The target was a heavy-metal-associated domain-containing protein from Bacteroidota. Its binding site lay across a set of strands and their neighboring loops, with aromatic and hydrophobic side chains close to a group of acidic ones. The binder was a nanobody of 113 residues, numbered here sequentially along the chain rather than by an antibody scheme. Every structure and binding effect below was computed, and none was measured.

Target sequence: MRCLFFILLASSCSLGYCQKNKFDTLFIQTSALCQDCKQRIESSLNNQRGVKYAELDLDTKVAICVYRPAKNTASCLRLAVAKVGYDADDVKAYPEAVLLLPKCCQPGGH

Starting nanobody: QVQLQESGGGLVQPGGSLRLSCAASGTDLSKSSNGWYRQAPGKERELVASIFRAGGTIYAESVEGRFTISRDNVKNTLYLQMNSLKPEDTAMYYCRDWKTRSWGQGTQVTVSS

Folding the sequences together gives this model.
Amino acid sequence: MRCLFFILLASSCSLGYCQKNKFDTLFIQTSALCQDCKQRIESSLNNQRGVKYAELDLDTKVAICVYRPAKNTASCLRLAVAKVGYDADDVKAYPEAVLLLPKCCQPGGH
Amino acid sequence: QVQLQESGGGLVQPGGSLRLSCAASGTDLSKSSNGWYRQAPGKERELVASIFRAGGTIYAESVEGRFTISRDNVKNTLYLQMNSLKPEDTAMYYCRDWKTRSWGQGTQVTVSS
């Protein structure tokens, strides 16, 4: 919900979303297991507003996201991963999304 | 033990050039994405340039067209070529290996007349 209506009233325009037009890097520890998991997570993150590039390292299961903090937040990017069925740091995968994953990508898979 | 050692900083006049190096040991930079960051006094550390495992690059708007990131996989070294330097580029410059999240100690770049 919060991420779908990212643009709230400008009355809360403090320095948060009025930040400079800079890039930042975000590291997200995920529950990715396989190449298909990598592709799903990267696709979800690369489709988020303000994300310039995202990649997942299968060795560490960490997604690295280069993004503009003026256009998105770490919380929303973690939610984007959780919504496609993977844990993202302390954010749990949406159970409905886990059930839609191929069996090999579910907990206990390869 | 992962170690990142930056070098090549110094004092330069506006319009000058510097080439920064980041020699890595204990990690293979070619199997990771890497970045150069900078921090001016009183400011937050900011991403300046990044090079991805597949070879793509991203630059901050303030440096695009003037800075070039590159990587020598044989020497396991990350570079930042900085041309047309401005006083606003004055900062401590750091490299970072994104797979290990390791930072170097930094090298100072000072651009002043």

In the starting model, the nanobody's F52, I58 and W98 covered a patch that included the target's F23, F27, Y53, I64 and V66. Its S33 and K99 reached the target's acidic E55, D57 and D59. Each candidate was made from, and compared with, the best design so far, called the baseline.

Swapping in S33A, in CDR1, was predicted to leave the nanobody a much weaker binder. Serine had hydrogen-bonded to the target's E55, while alanine, with no hydroxyl, only grazed it. The binder's L47 also lost contact with target F23. A small polar side chain may have suited this spot beside an acid.

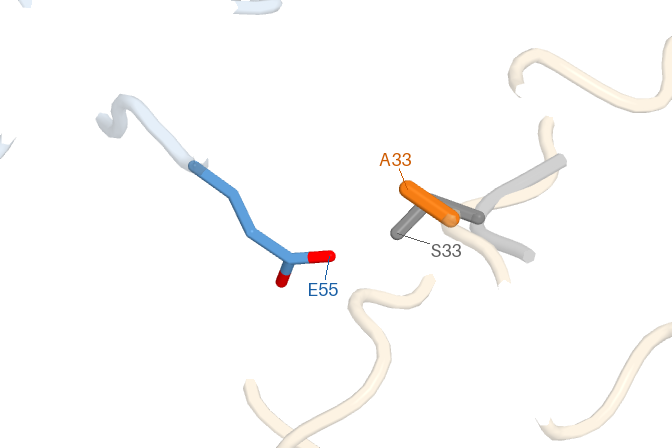
S33A beside the target's E55, with the old side chain in gray, the new one in orange and target residues in blue. The close-ups each come from a single predicted structure, whose polar contacts are dashed; some don't hold up in repeat predictions, and the text doesn't count them.

R53K and I58V in CDR2, together with W98L in CDR3, appeared highly favorable to predicted binding. Arginine had only brushed the target's E55, but K53 made a backbone hydrogen bond to it and salt bridges to target D57 and D59. The smaller V58 kept target F23 and K52 while releasing V66, and L98 kept F27 and I64 while releasing T25 and V66. The binder's L47 moved from target F23 to V66, and its F52 gained E55 and I64.

Trimming two side chains may have let the surfaces settle together, with lysine pairing with the acids, though no swap could be credited alone. S33 lost its hydrogen bond here, so that bond was evidently not essential. This candidate became the baseline.

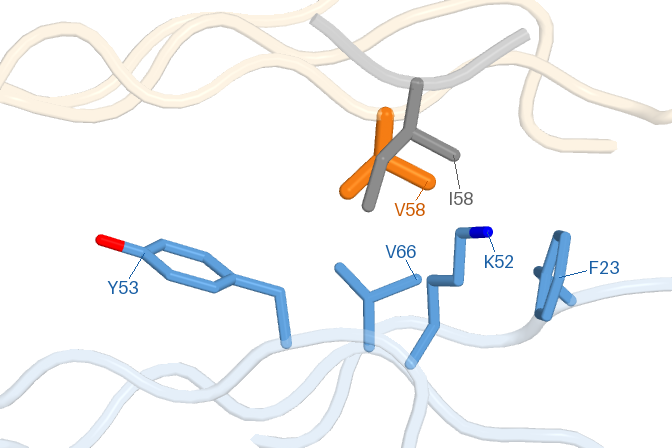
I58V among the target's F23, K52, Y53 and V66.

S33N, K99R and R101S together probably impaired binding severely, according to the model. In the baseline, S33 lay lightly against the target's E55 and I64, K99 formed a salt bridge with D59 and touched T60, and R101 rested on F27. The candidate had no reliable placement on the target, so its contacts could not explain the drop.

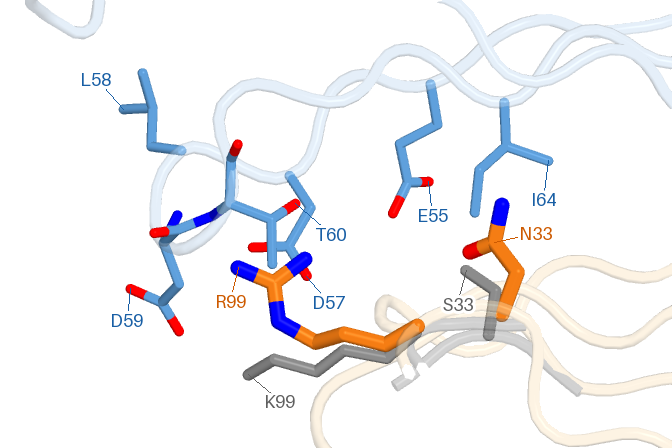
K99R and S33N, laid onto the earlier design's pose, near the target's E55, D57, D59, T60 and I64.

Swapping in R96V, L98Y and R101M, all in CDR3, gave a far weaker predicted binder. Y98 still met the target's F27 and I64, and M101 still met F27, but valine lost the contact R96 had made with that ring. The binder's K99 lost its salt bridge to target D59, and V58 left target F23. Arginine can lay its long, flat-tipped side chain against an aromatic ring, and valine may have been too short to substitute.

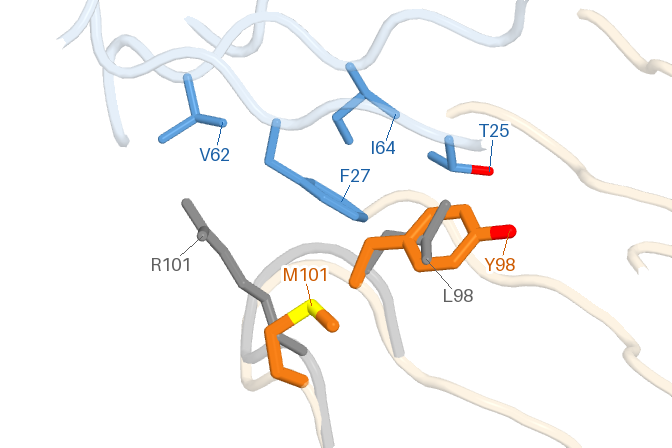
L98Y and R101M near the target's T25, F27, V62 and I64.

K99R alone seemed inconsequential for predicted binding, and the baseline stayed. Arginine kept the contact with the target's T60 but lost the salt bridge to D59. That bridge apparently mattered little, perhaps because the binder's K53 already paired with the same acid. This also shifted suspicion for the earlier triple swap toward S33N and R101S.

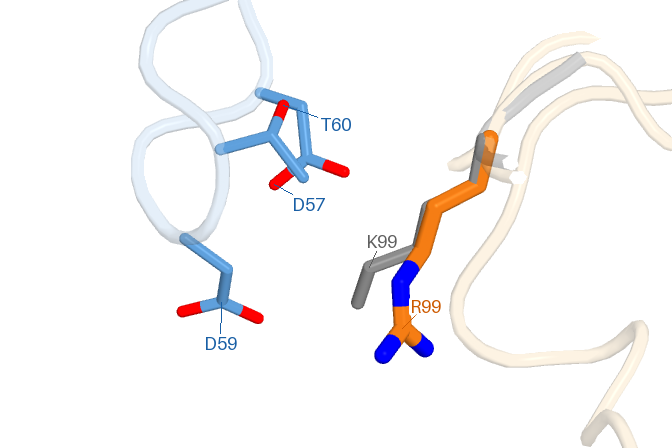
K99R beside the target's D57, D59 and T60.

F52S, in CDR2, probably impaired binding a great deal in the model. Phenylalanine had spanned the target's Y53, E55, I64 and V66, whereas serine reached only Y53. The binder's K53 lost its salt bridges, and L47 came off target V66. New hydrogen bonds from binder S33 to target E55 and from binder S50 to target Y53 did not compensate. The ring likely both covered the hydrophobic patch and held its neighbors in place.

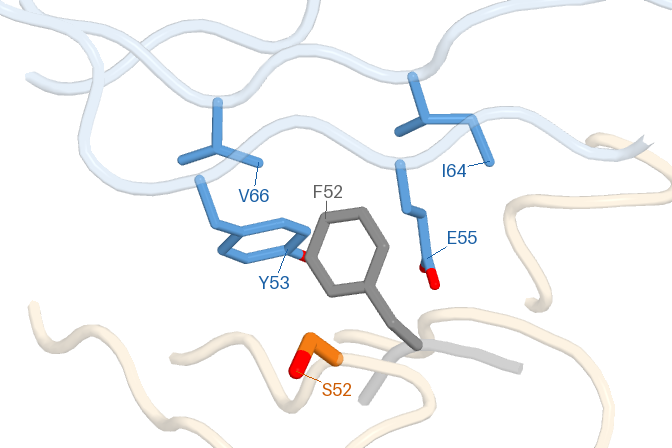
F52S facing the target's Y53, E55, I64 and V66.

Swapping in S50A, K53R and R101A was expected to leave a much weaker binder. S50 had only skimmed the target's V66, but the other swaps replaced the lysine paired with target D57 and D59 and shortened an arginine lying on F27. Either could have been costly, and without a dependable model of the complex they could not be separated.

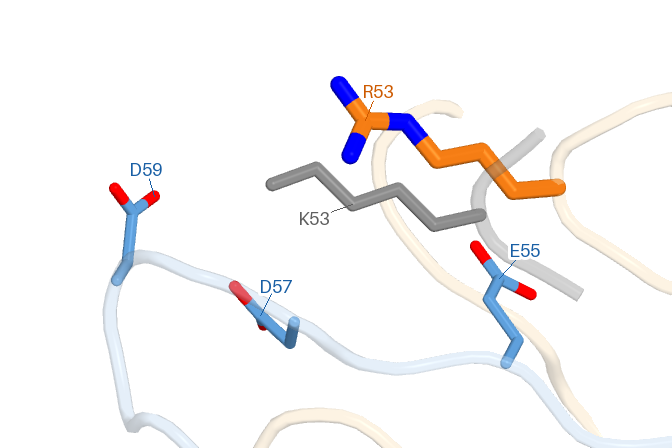
K53R near the target's E55, D57 and D59.

F52A, K99R and R101D, placed in the baseline, looked strongly unfavorable to predicted binding. No trustworthy arrangement emerged. Since K99R had been tolerated alone, the likelier causes were removing the ring over the target's I64 and V66 and putting an acid where arginine had met target F27.

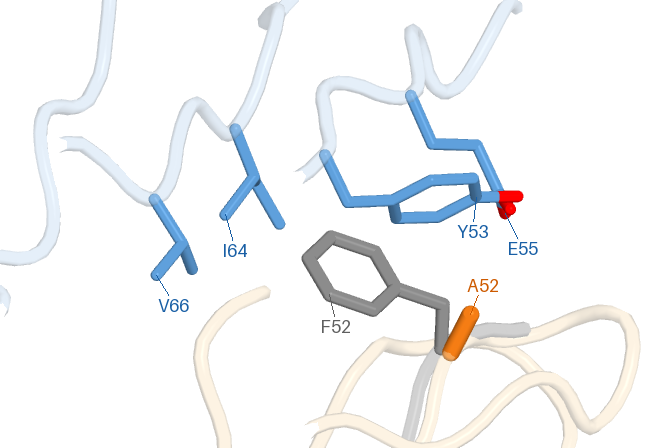
F52A, laid onto the earlier design's pose, with the target's Y53, E55, I64 and V66.

K31T in CDR1, with F52Y and L98V, was computed to impair binding heavily. K31 had made only glancing contact with the target's D57. Tyrosine added a hydroxyl to a ring lying partly on hydrophobic surface, and valine shortened the side chain serving target F27 and I64. Both were plausible liabilities, but the candidate's position was too uncertain to tell.

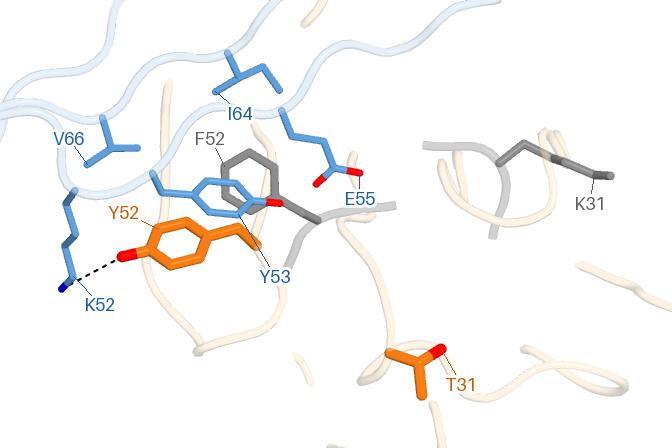
F52Y and K31T near the target's K52, Y53, E55, I64 and V66.

Swapping in F52W, Y59V and R101I left a much weaker binder in the prediction. Tryptophan kept the target's Y53 and E55 but lost I64 and V66, and I101 had no lasting hold on F27. Binder position 59 traded a faint touch on target F23 for one on K52, and S33 regained its hydrogen bond to target E55. The larger ring seemed to fit the patch poorly, although the other swaps may have shared the blame.

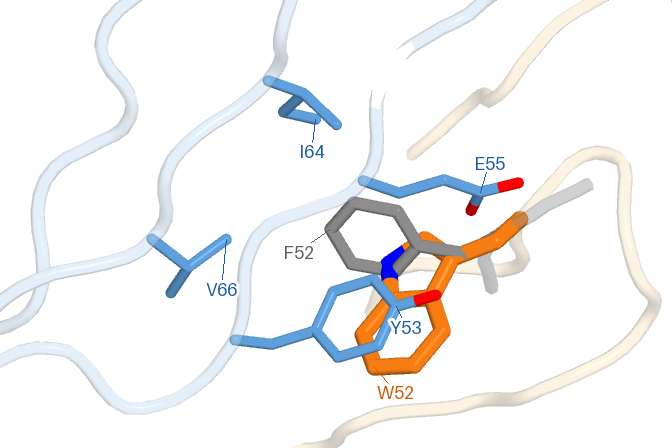
F52W against the target's Y53, E55, I64 and V66.

S33V, R96L and K99H together appeared very unfavorable to modelled binding. They removed a hydroxyl near the target's E55, an arginine on F27 and a dependable positive charge beside D59, since histidine is mostly neutral. The model found no convincing way to seat this candidate, leaving the cause open.

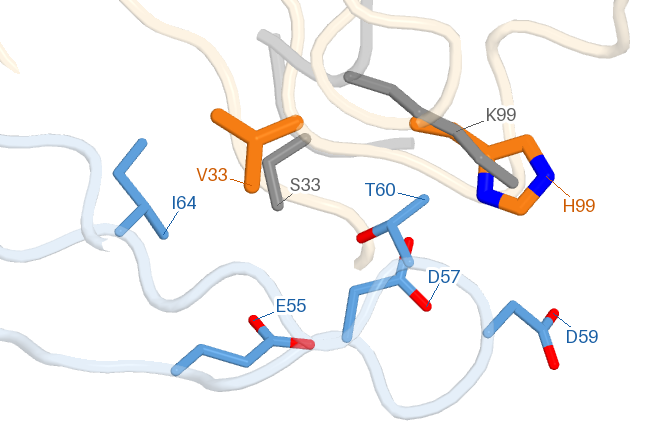
S33V and K99H near the target's E55, D57, D59, T60 and I64.

F52L, Y59T and R96G probably impaired binding sharply, by the prediction. Leucine replaced the ring over the target's hydrophobic patch, threonine replaced a tyrosine that had hardly reached target F23, and glycine removed a side chain from target F27. The resulting complex was too uncertain to read.

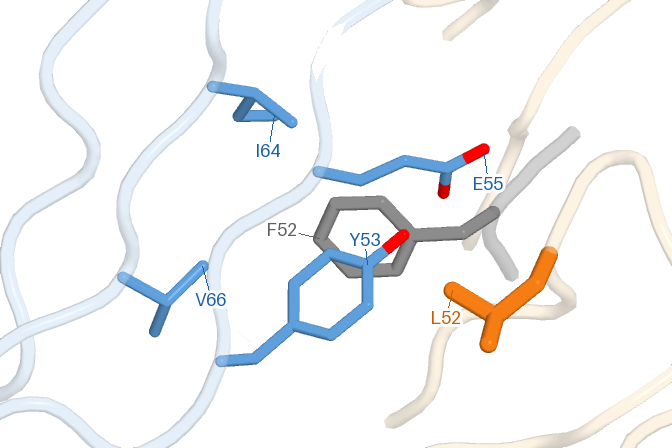
F52L near the target's Y53, E55, I64 and V66.

Swapping in K31Q, S50Y and F52L was predicted to leave a far weaker binder. The binder's K31 and S50 had been marginal contacts with target D57 and V66, respectively. A bulky tyrosine at 50 evidently did not make up for losing the ring at 52 and may have crowded the site, though there was no reliable structure in which to check.

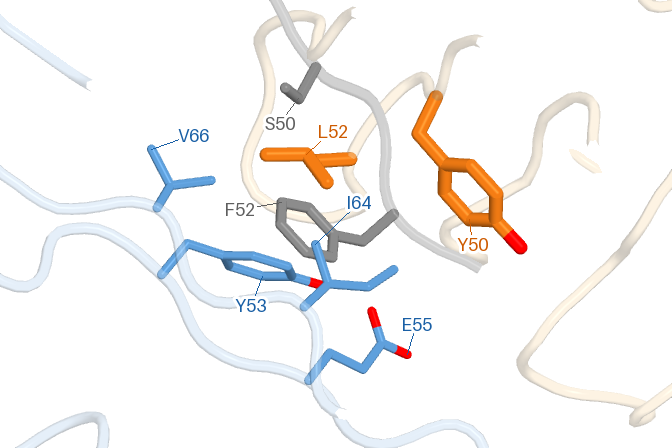
F52L and S50Y near the target's Y53, E55, I64 and V66.

F52A on its own seemed highly unfavorable to predicted binding. Like serine, alanine kept only the target's Y53, while the binder's K53 lost its salt bridges and L47 left target V66. Binder S33 and S50 again picked up contacts with target E55 and Y53. A polar and a nonpolar small residue behaving so similarly suggested that the missing ring was the problem.

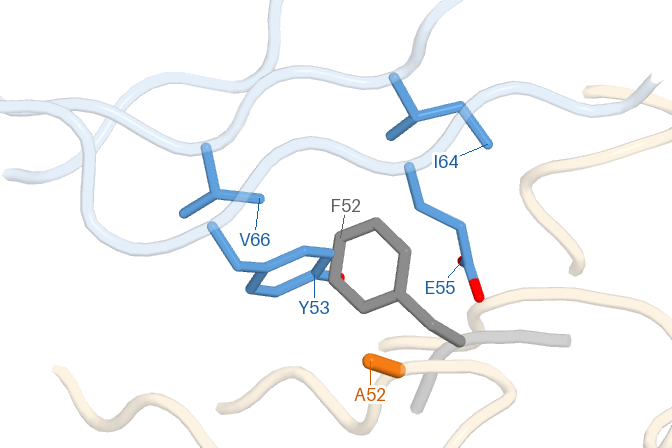
F52A facing the target's Y53, E55, I64 and V66.

K31R, A54K and K99H together probably impaired binding greatly in the model. R31 made no lasting contact, and H99 hydrogen-bonded to the target's D57 instead of meeting D59 and T60. In CDR2, A54 had made a backbone hydrogen bond to target E55, whereas K54 paired with target E42 and sat near the like-charged K38. The binder's K53 lost its salt bridges and L47 lost target V66, so the new lysine may have drawn the loop out of position.

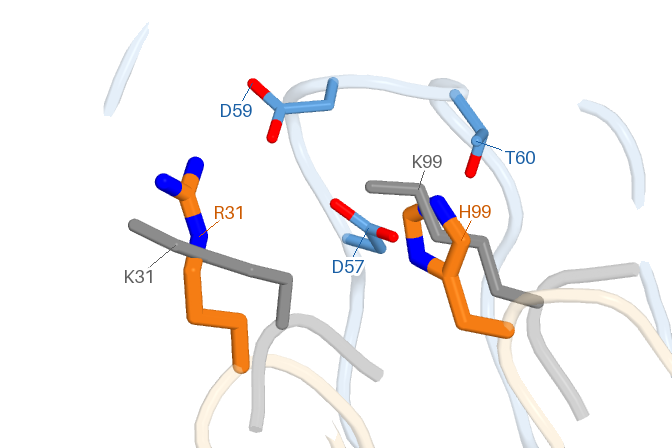
K99H and K31R near the target's D57, D59 and T60.

Swapping in G56K, in CDR2, was predicted to leave a stronger binder. Glycine had made no steady contact, but lysine lay against the target's Y53. Its long hydrocarbon stem suits an aromatic ring, and that added packing plausibly outweighed the loss of binder V58's contact with target F23 and binder E61's hydrogen bond to target N21. This candidate became the baseline.

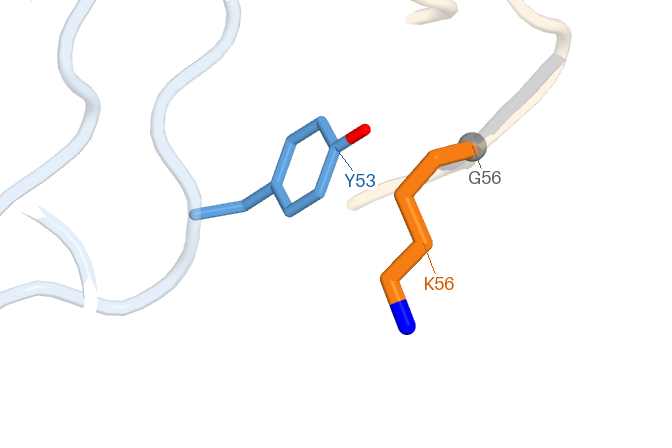
G56K beside the target's Y53.

L98I, K99R and R101G, placed in that baseline, looked strongly unfavorable to computed binding. Isoleucine kept the target's F27 and I64, but R99 no longer held D59 or T60, and glycine gave up F27. With K99R tolerated earlier, R101G was a reasonable suspect, although isoleucine's different branching could also have mattered.

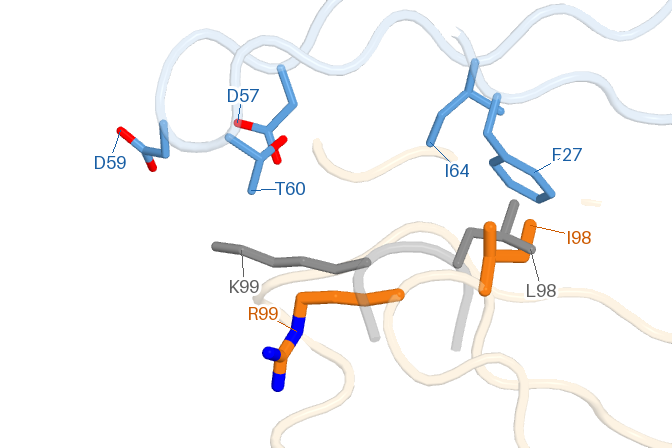
L98I and K99R near the target's F27, D57, D59, T60 and I64.

F52L alone probably impaired binding badly, the model indicated. The candidate could not be placed with confidence, so no new contacts could be read. Hydrophobicity by itself was apparently insufficient, and the surface from the target's Y53 to V66 seemed to need phenylalanine's flat shape and reach.

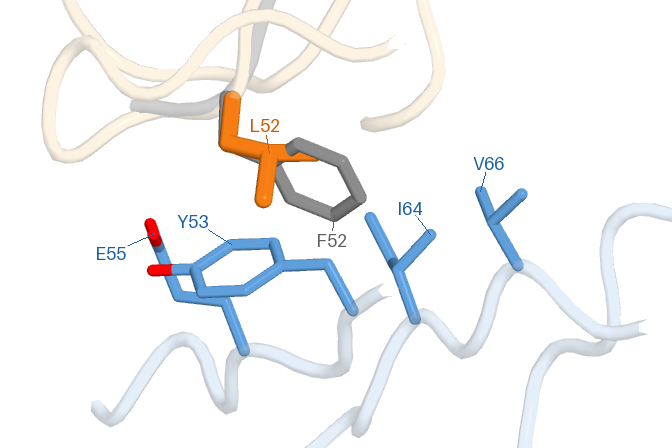
F52L, laid onto the earlier design's pose, with the target's Y53, E55, I64 and V66.

Swapping in A54N, L98W and K99Y was expected to leave a much weaker binder. N54 kept the backbone bond to the target's E55 and added hydrogen bonds to Y53 and E55. W98 reached target T25 and V66 as well as F27 and I64, and binder E61 regained its bond to target N21. Y99 kept target T60 but lost the salt bridge to D59. These mostly richer contacts did not explain the decline.

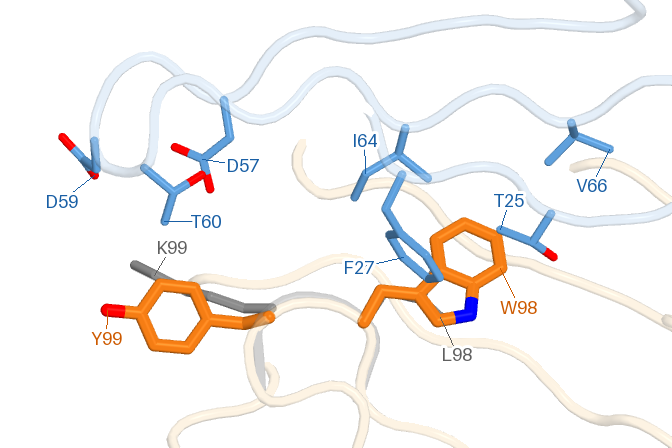
L98W and K99Y near the target's T25, F27, D57, D59, T60, I64 and V66.

The best design overall carried R53K, I58V, W98L and G56K. It was predicted to bind far better than the starting nanobody, with a confidently modelled interface.

Final nanobody: QVQLQESGGGLVQPGGSLRLSCAASGTDLSKSSNGWYRQAPGKERELVASIFKAGKTVYAESVEGRFTISRDNVKNTLYLQMNSLKPEDTAMYYCRDLKTRSWGQGTQVTVSS

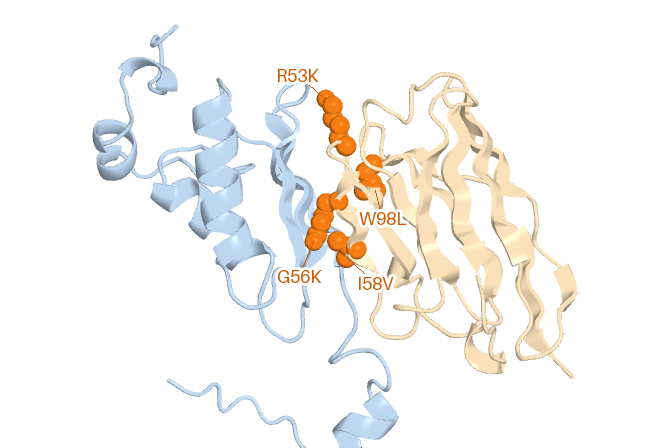
The final complex, with the target in pale blue, the binder in pale orange and side chains that differ from the start as orange spheres.

For this target, the predictions favored an interface built around phenylalanine at binder position 52, covering target Y53, E55, I64 and V66. Serine, alanine and leucine each fared far worse there, as did combinations containing tyrosine or tryptophan. Around that ring, they favored lysine at 53 for target D57 and D59, alanine at 54 with its backbone bonded to target E55, and lysine at 56 against target Y53. Modest hydrophobic side chains, valine at 58 and leucine at 98, completed the packing, though their benefit was seen only together with K53.

The predictions also favored keeping serine at binder position 33 and the arginines at 96 and 101 against target F27, although those arginines were only ever changed alongside other residues. Position 99 accepted lysine or arginine. In the framework, Y37 bonded to target T25, L47 rested on V66, and E44 and E61 paired with K22 and R68, but none was tested by a swap. The changes to avoid were replacing the ring at 52, stripping the long side chains from target F27, and adding bulk or hydrogen bonds at the expense of the existing fit.